Fitting an antibody to a bacterial glutaredoxin

A protein surface that mixes oily and charged groups asks two things of a binder: cover the oily parts closely, and leave no polar group cut off from water without a partner. Our target, a glutaredoxin family protein from Gammaproteobacteria, offers such a surface, with leucines and aromatic rings lying among acids, histidines and lysines. The binder is an antibody Fv, the paired heavy-chain and light-chain variable domains. Every structure and binding change described here comes from computer prediction, with nothing measured at the bench.

Target sequence: MKALQLMVREGCHLCDEFEDLLEHHPLGSQFELERVVINNRADLEALYGTKVPVLLGESSEICHYFIDQKALKEYLLSA

Starting antibody: VH: EVQLVESGGGLVQPGGSLRLSCAASEFIFDDDFMSWVRQAPGKGLEWVSVIRSPDDKNYADSVKGRFTISRDSSKNTLYLQMNSLRAEDTAVYYCARARGARGFRYWGQGTLVTVSS VL: DIQMTQPPSPLFASVGDRVTITCRASQSIWILLAWYQQKPGKAPKLLIYKASTLQSGVPSRFSGSGSETEFTLTISSLQPDDFATYYCQQLDSGTGTFGQGTKVEIK

The predicted pose of the binder on its target:
Amino acid sequence: MKALQLMVREGCHLCDEFEDLLEHHPLGSQFELERVVINNRADLEALYGTKVPVLLGESSEICHYFIDQKALKEYLLSA
Amino acid sequence: EVQLVESGGGLVQPGGSLRLSCAASEFIFDDDFMSWVRQAPGKGLEWVSVIRSPDDKNYADSVKGRFTISRDSSKNTLYLQMNSLRAEDTAVYYCARARGARGFRYWGQGTLVTVSS
Amino acid sequence: DIQMTQPPSPLFASVGDRVTITCRASQSIWILLAWYQQKPGKAPKLLIYKASTLQSGVPSRFSGSGSETEFTLTISSLQPDDFATYYCQQLDSGTGTFGQGTKVEIK
């Protein structure tokens, strides 16, 4: 239903952990996840390079570094 | 094998300041979070602070505004600057290392901070 | 902050007993929970993470279960080395609050 983006860097263990948690998330049927690799993308490196992994909703950041169950659930329940 | 060694604990009066250090035996700060966890005598564990980068730090409400976590990558050292100390800050302070949701795998031996007049 | 609640301490048990220790979160944390063992004068030792994943080197008599708000650490057959205090910790949203601890003492 809702589209989410996960900004990641290749070789980032925290990113891998975060992606695995989202892949197996109990609310996974309520979102589609696009994995966006920021390596060698100057625009994305400038915005997210020190913050990866970053979970983005359509208009705002949901959370970064750590999954936030409350923030994710509130986003998915919003209109 | 990672070893963490805390130092800098001691006796300090209320309102005073103290700086804790945690030396890591190996350079491994890139993907891991470093944290301070404290334990008052005879009490349970209390998470204090975590750092991944100079711009990404979190603090427990009980210490926010008084404590500052930092690190010096050139020395493989984590710091906790503690200002405006109170009696309830008396505890053994542990340095710990975690990776994401996997909990704290590595712990130091702890350093005792006593806040008393 | 997410509050983590463990039952009153101590819990008395004998060698060979099946011991269960519970932990409740004030809000859903899915499976983002760890269990630790601590003995007097020592740093905590990680036993279980992600609610049920056994940390390397931890004896298989330890197991974890639960999700959302209710979690259980089980010791299938208590050994002399298992008399200690056990803490749960939530790992949701980059904070790390602990339960109060449950001390397992000899009966």

Residues are numbered sequentially along each chain, without an antibody numbering scheme. Each variant is built on, and compared with, the best design so far, called the parent sequence.

We begin with heavy-chain R52S/A98V, in the binding loops CDR-H2 and CDR-H3. The starting antibody has no reliably modelled position on the target, so the old residues have no contacts to report. The variant's predicted binding is better, and it becomes the parent sequence. Heavy-chain Ser52 now rests against the target's Tyr65, and heavy-chain Val98 against its Phe66. A smaller residue may make room for one ring while valine adds nonpolar surface beside the other, but the two contributions cannot be separated.

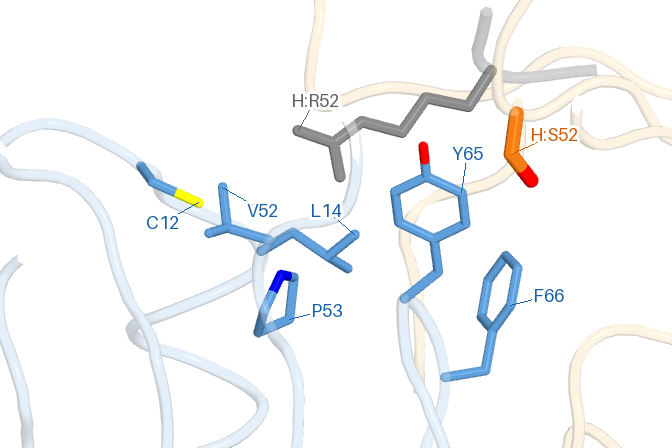
Heavy-chain R52S near target Leu14, Tyr65 and Phe66, with the old side chain in gray, the new one in orange and target residues in blue. These views use one predicted model apiece and draw its polar contacts as dashes; the description keeps to bonds found in a majority of the models.

Light-chain W30Y exchanges one aromatic for another in CDR-L1, where the tryptophan lies against target Leu21, His24, His25, Pro26 and Gln69. The computed binding outlook is strongly positive, and the edit is carried forward. Tyrosine keeps most of that packing and adds hydrogen bonds to the backbone of target Leu21 and His24, while light-chain Ile31 also reaches Leu21. Backbone groups at the end of a helix often lack partners, so a ring tipped with a hydroxyl probably suits this spot especially well.

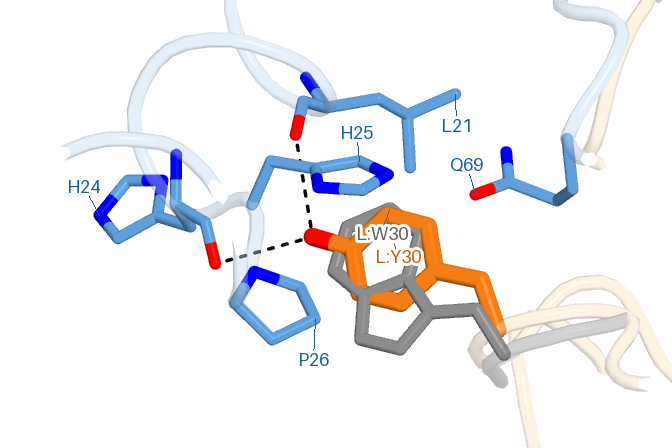
Light-chain W30Y with target Leu21, His24, His25, Pro26 and Gln69.

Light-chain Y30F/K50R removes that hydroxyl and also replaces a CDR-L2 lysine that forms a salt bridge with target Glu17. In the prediction, the pair appears highly detrimental to binding, so the parent sequence stands. Phenylalanine keeps the tyrosine's packing but cannot make its hydrogen bonds. The arginine pairs with target Asp20 in place of Glu17, and heavy-chain Asp31 loses a hydrogen bond to the target's His13 backbone. Either edit, or both, could be responsible.

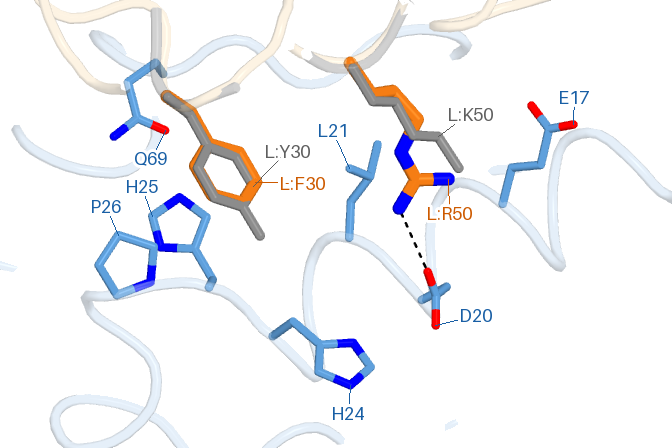
Light-chain Y30F/K50R with target Glu17, Asp20, Leu21 and His24 to Pro26.

Heavy-chain S52D puts an acid where serine touches target Tyr65. With this edit, the antibody is expected to bind much worse, and the serine stays. Aspartate touches both Tyr65 and Phe66, while heavy-chain Asp56 stops packing against target His64. A carboxylate is costly to strip of water, and two aromatic rings probably offer it little in return.

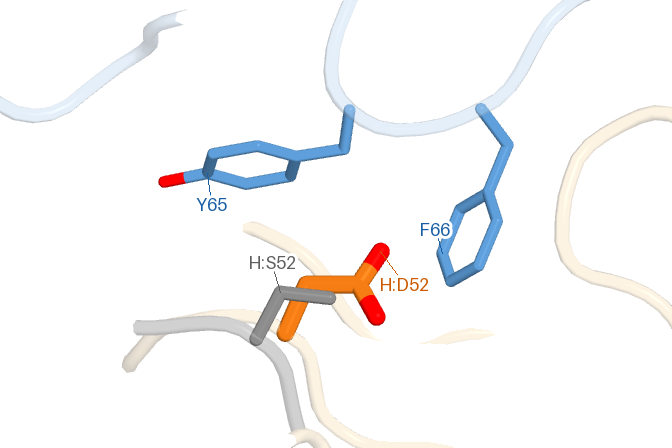
Heavy-chain S52D beside target Tyr65 and Phe66.

Next door, heavy-chain S53L enlarges a serine that only grazes target Tyr65. The modelled binding is worse than that of the parent sequence, and the edit is dropped. The leucine's backbone hydrogen-bonds to Tyr65, and heavy-chain Pro54 reaches target Thr50, but heavy-chain Asp56 again loses its packing on His64. The bulkier residue may shift CDR-H2, trading an existing contact for less useful ones.

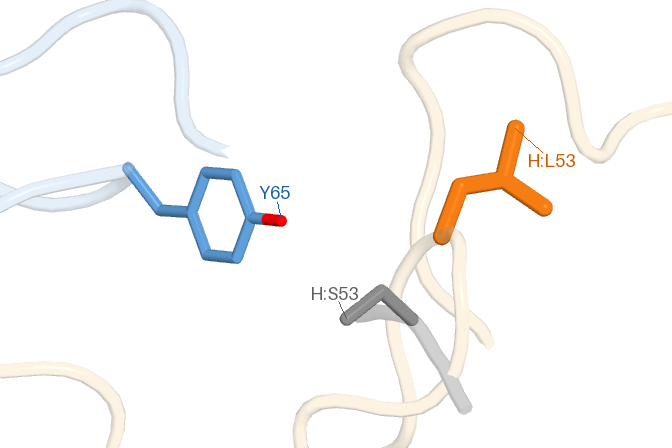
Heavy-chain S53L beside target Tyr65.

Light-chain S93R alters a CDR-L3 serine that touches target Asp68 and shares a backbone-to-backbone hydrogen bond with target Ile67. The predicted outlook is negative, so serine is retained. Arginine preserves both contacts but forms no salt bridge with Asp68, and neighboring light-chain Asp92 loses its packing against that residue. The long side chain seems to disturb the loop without gaining anything from its charge.

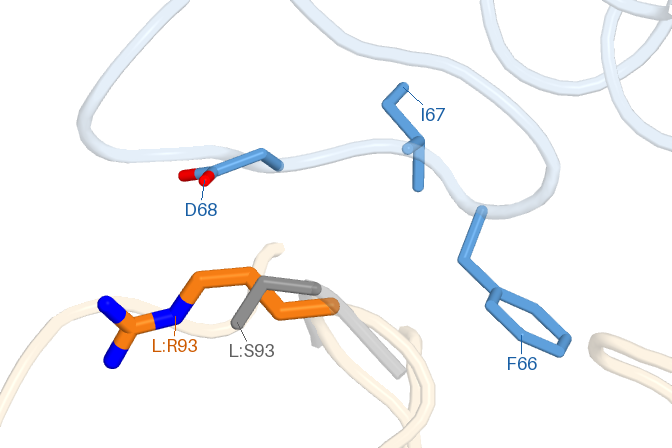
Light-chain S93R with target Phe66, Ile67 and Asp68.

In CDR-H3, heavy-chain G100I adds a branched side chain where glycine just brushes target Leu14 and Phe66. As modelled, it appears detrimental to binding and is set aside. Isoleucine does pack against both residues, and heavy-chain Asp31 gains contact with target His13, so the contacts do not explain the result. Perhaps the loop needs a backbone shape that comes easily only to glycine.

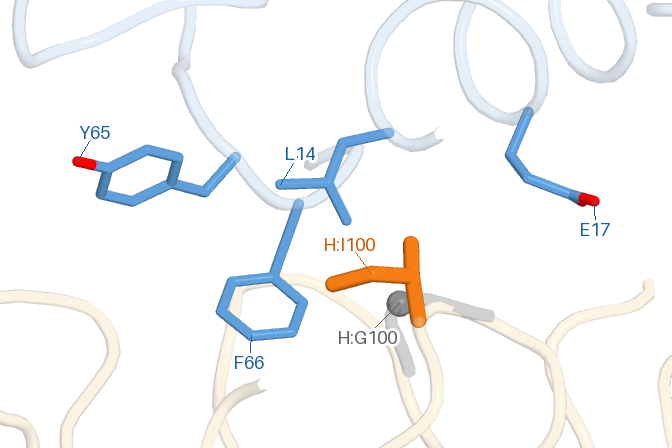
Heavy-chain G100I with target Leu14, Glu17, Tyr65 and Phe66.

The next variant combines heavy-chain A101S, at a CDR-H3 alanine in slight contact with target Glu17 and Leu21, and light-chain Y30W, at the tyrosine bonded to the target's backbone. This antibody is predicted to bind far worse, and neither edit is kept. The serine hydrogen-bonds to Glu17, but tryptophan lacks the tyrosine's bonds, and packing is lost at heavy-chain Asp56 and light-chain Ile31 and Asp92. Since it reverses an earlier gain, tryptophan is the likelier cause, though the serine's own effect is unknown.

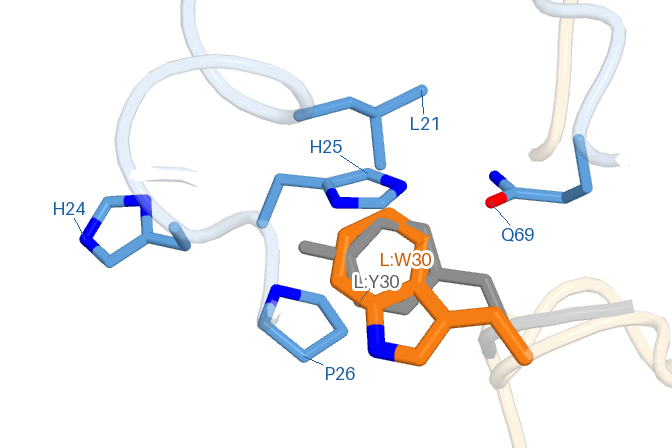
Light-chain Y30W with target Leu21, His24, His25, Pro26 and Gln69.

Light-chain G96F places a ring at a CDR-L3 glycine that has no consistent contact with the target. Predicted binding is better than that of the parent sequence, and this variant takes its place. The new phenylalanine packs against target Phe66, and light-chain Lys50 gains contact with target Leu21. The ring probably fills an empty space, shielding an oily target side chain from water.

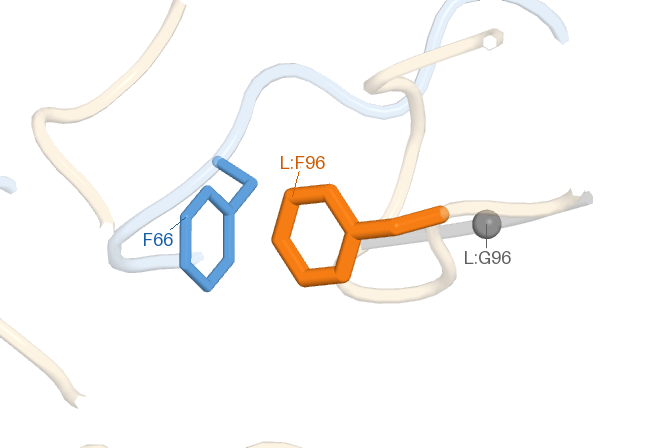
Light-chain G96F beside target Phe66.

Heavy-chain F33Y with light-chain Y30K changes two aromatics at once: the CDR-H1 phenylalanine that touches target Leu14, Tyr65 and Phe66, and the CDR-L1 tyrosine bonded to the backbone of target Leu21 and His24. The computed outlook is strongly negative, and the parent sequence is unchanged. The antibody no longer has a dependable modelled position, so new contacts cannot be read. Losing the light-chain ring may be enough, although a hydroxyl added in the heavy chain's oily surroundings could contribute.

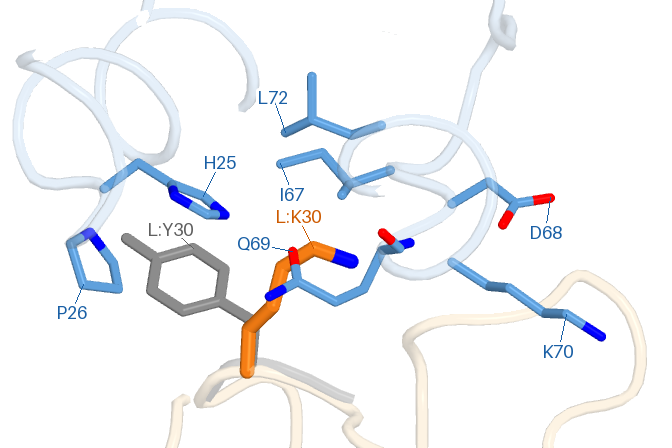
Light-chain Y30K, laid onto the earlier design's pose, near target His25, Pro26 and Ile67 to Lys70.

Light-chain D92Q neutralizes a CDR-L3 aspartate that sits against target Asp68, a like charge, and hydrogen-bonds to the backbone of target Gln69. The edit appears very detrimental to predicted binding and is discarded. Glutamine keeps the hydrogen bond, and a few contacts form elsewhere, but light-chain Ser93 loses both its backbone bond to target Ile67 and its packing on Asp68. The shorter aspartate may hold the loop in register, which could matter more than the repulsion it brings.

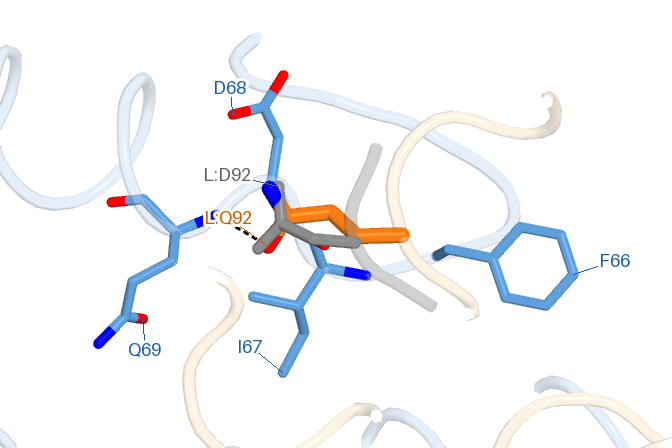
Light-chain D92Q with target Phe66, Ile67, Asp68 and Gln69.

Light-chain I29S shrinks a CDR-L1 isoleucine that scarcely reaches target Gln69. With serine here, the antibody is expected to bind much worse, so isoleucine remains. The model cannot place this variant with confidence. So slight a contact hardly explains that, but a hydrophobic residue at this position commonly anchors CDR-L1 to its own domain, and it may be what positions light-chain Tyr30.

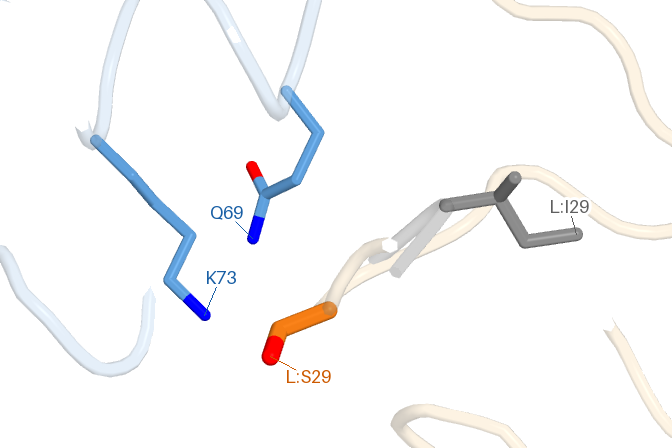
Light-chain I29S, laid onto the earlier design's pose, near target Gln69 and Lys73.

Light-chain Y30L tries an aliphatic side chain in place of the ring that spans target Leu21 to Gln69 across the site and bonds to the backbone there. Modelled binding falls far below that of the parent sequence, which is kept. Leucine still touches target His25, Pro26 and Gln69, but loses Leu21 and both hydrogen bonds. Light-chain Lys50 also loses its salt bridge to target Glu17. Oiliness alone seems insufficient without tyrosine's reach and polar tip.

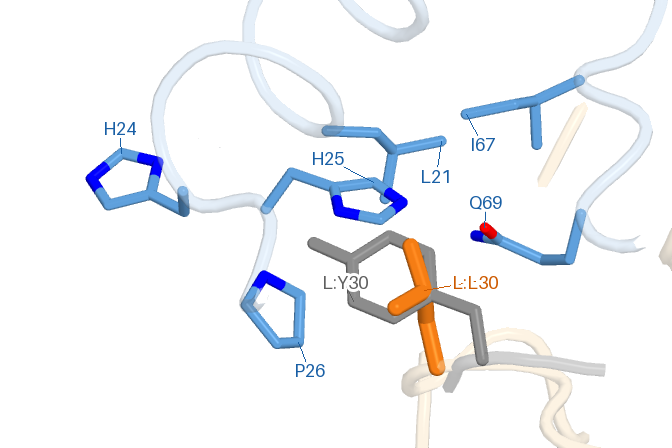
Light-chain Y30L with target Leu21, His24, His25, Pro26, Ile67 and Gln69.

Light-chain F96K replaces the ring lying against target Phe66 with a flexible, charged chain. The predicted outlook is sharply negative, and phenylalanine stays. Lysine still touches Phe66, but heavy-chain Arg102 loses packing on target Glu17, and light-chain Glu68, in the framework, loses its salt bridge to target Lys73. A charge is probably a poor match for this nonpolar space, even when the contact survives.

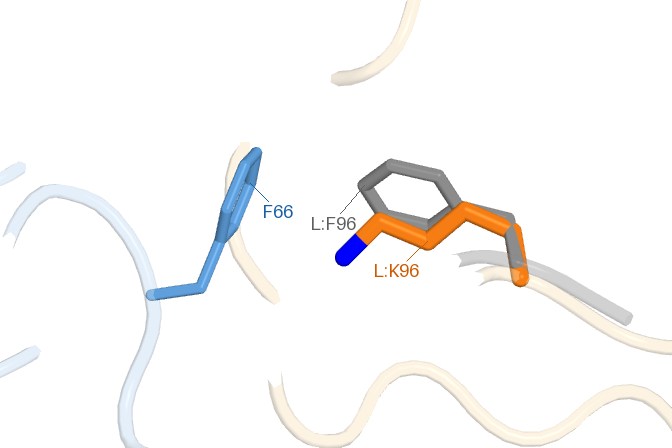
Light-chain F96K beside target Phe66.

Light-chain F96N offers target Phe66 a small neutral amide in place of the same ring. This appears highly detrimental to computed binding and is not adopted. Asparagine makes no lasting target contact, and the salt bridge to target Lys73 again disappears. Alongside glycine and lysine, it suggests that the position rewards a large nonpolar surface.

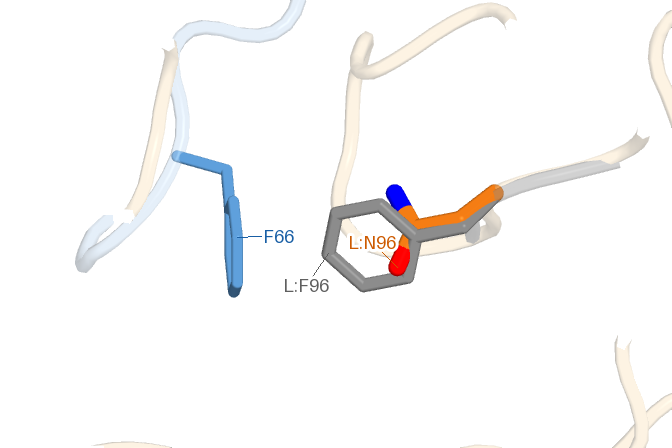
Light-chain F96N beside target Phe66.

Heavy-chain D56N with light-chain Y30R alters a CDR-H2 aspartate that hydrogen-bonds to target His64 and touches Tyr65, together with the tyrosine bonded to the target's backbone. The antibody is predicted to bind far worse, leaving the parent sequence in place. No trustworthy arrangement of the complex emerges. That echoes the variant with lysine at light-chain position 30, but both carry a second edit, so neither isolates the effect of a positive charge.

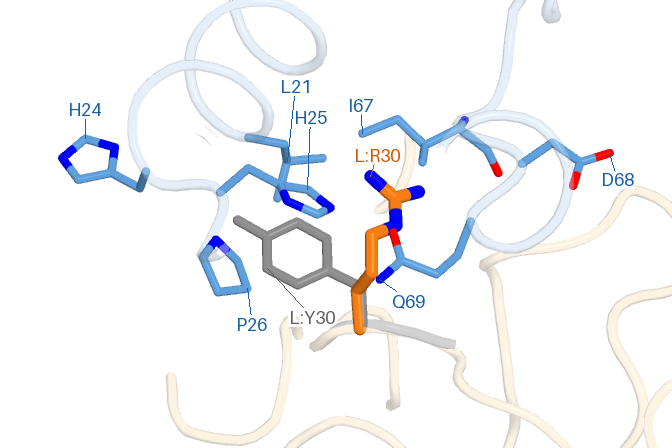
Light-chain Y30R, laid onto the earlier design's pose, near target Leu21, His24 to Pro26 and Ile67 to Gln69.

Light-chain Y30W now comes alone, replacing the tyrosine that packs against target Leu21, His25, Pro26 and Gln69. Its predicted binding is far worse than that of the parent sequence, and tyrosine stays. Tryptophan covers all those residues and His24 as well, yet makes neither backbone hydrogen bond, and light-chain Ile31 loses contact with Leu21. Well-placed hydrogen bonds seem to be worth more here than a larger ring.

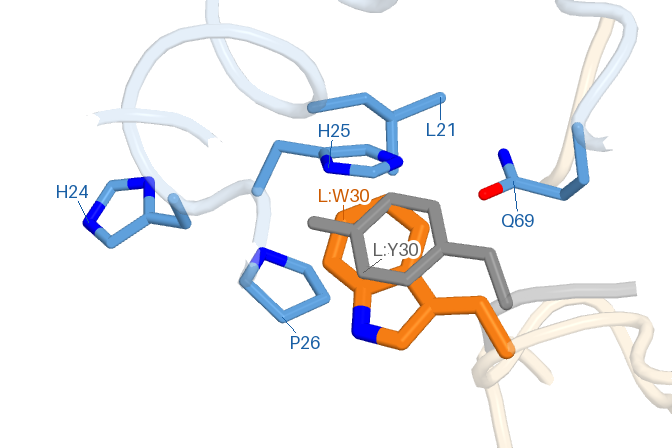
Light-chain Y30W with target Leu21, His24, His25, Pro26 and Gln69.

Heavy-chain F33K swaps out the phenylalanine that touches target Leu14, Tyr65 and Phe66. The computed outlook is strongly negative, and the edit is left behind. Lysine still reaches the two rings but loses Leu14, and the salt bridge from light-chain Glu68 to target Lys73 is gone. A thin, charged chain probably cannot cover this hydrophobic cluster as a broad ring does.

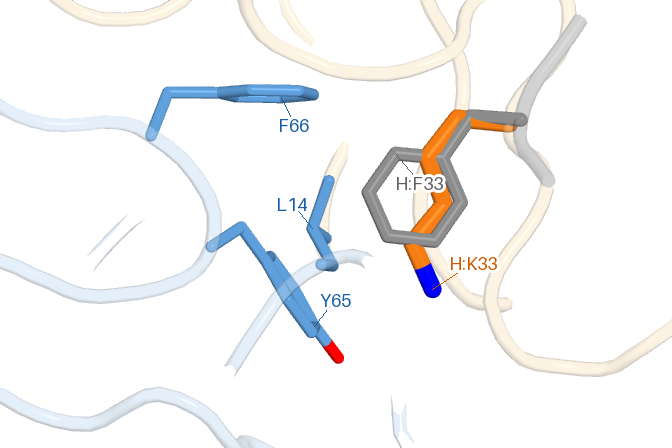
Heavy-chain F33K with target Leu14, Tyr65 and Phe66.

The best design overall carries heavy-chain R52S/A98V and light-chain W30Y/G96F. It is predicted to bind far better than the starting antibody, with a confidently modelled interface.

Final antibody: VH: EVQLVESGGGLVQPGGSLRLSCAASEFIFDDDFMSWVRQAPGKGLEWVSVISSPDDKNYADSVKGRFTISRDSSKNTLYLQMNSLRAEDTAVYYCARVRGARGFRYWGQGTLVTVSS VL: DIQMTQPPSPLFASVGDRVTITCRASQSIYILLAWYQQKPGKAPKLLIYKASTLQSGVPSRFSGSGSETEFTLTISSLQPDDFATYYCQQLDSGTFTFGQGTKVEIK

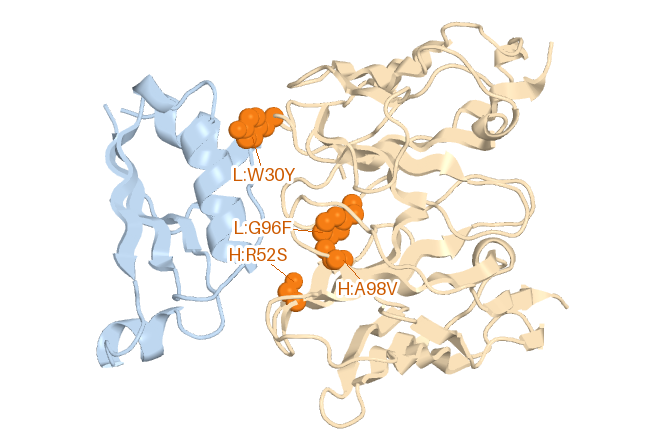
The final complex, with the target in pale blue, the antibody in pale orange and the side chains that differ from the start as orange spheres.

The predictions favor a binder that grips this target in two places. Around target Leu14, Tyr65 and Phe66, they favor nonpolar cover from heavy-chain Phe33 and light-chain Phe96, joined by heavy-chain Val98, with a small neutral serine at heavy-chain position 52. Around target Leu21, His24, His25 and Pro26, they favor tyrosine at light-chain position 30, supplying both a ring and hydrogen bonds to the backbone, with the hydrophobic light-chain Ile29 kept beside it.

Polar contacts complete the modelled interface, though most are not tested singly. Light-chain Lys50 and heavy-chain Arg102 pair with target Glu17, heavy-chain Asp31 and Asp56 bond to target His13 and His64, and light-chain Glu68 meets target Lys73. The short light-chain Asp92 and Ser93 are favored along target Ile67 to Gln69. The predictions argue against charges next to the target's aromatic pair, extra bulk at heavy-chain positions 53 and 100, and any edit that adds contact or relieves a repulsion at the expense of the hydrogen bonds to the target's backbone.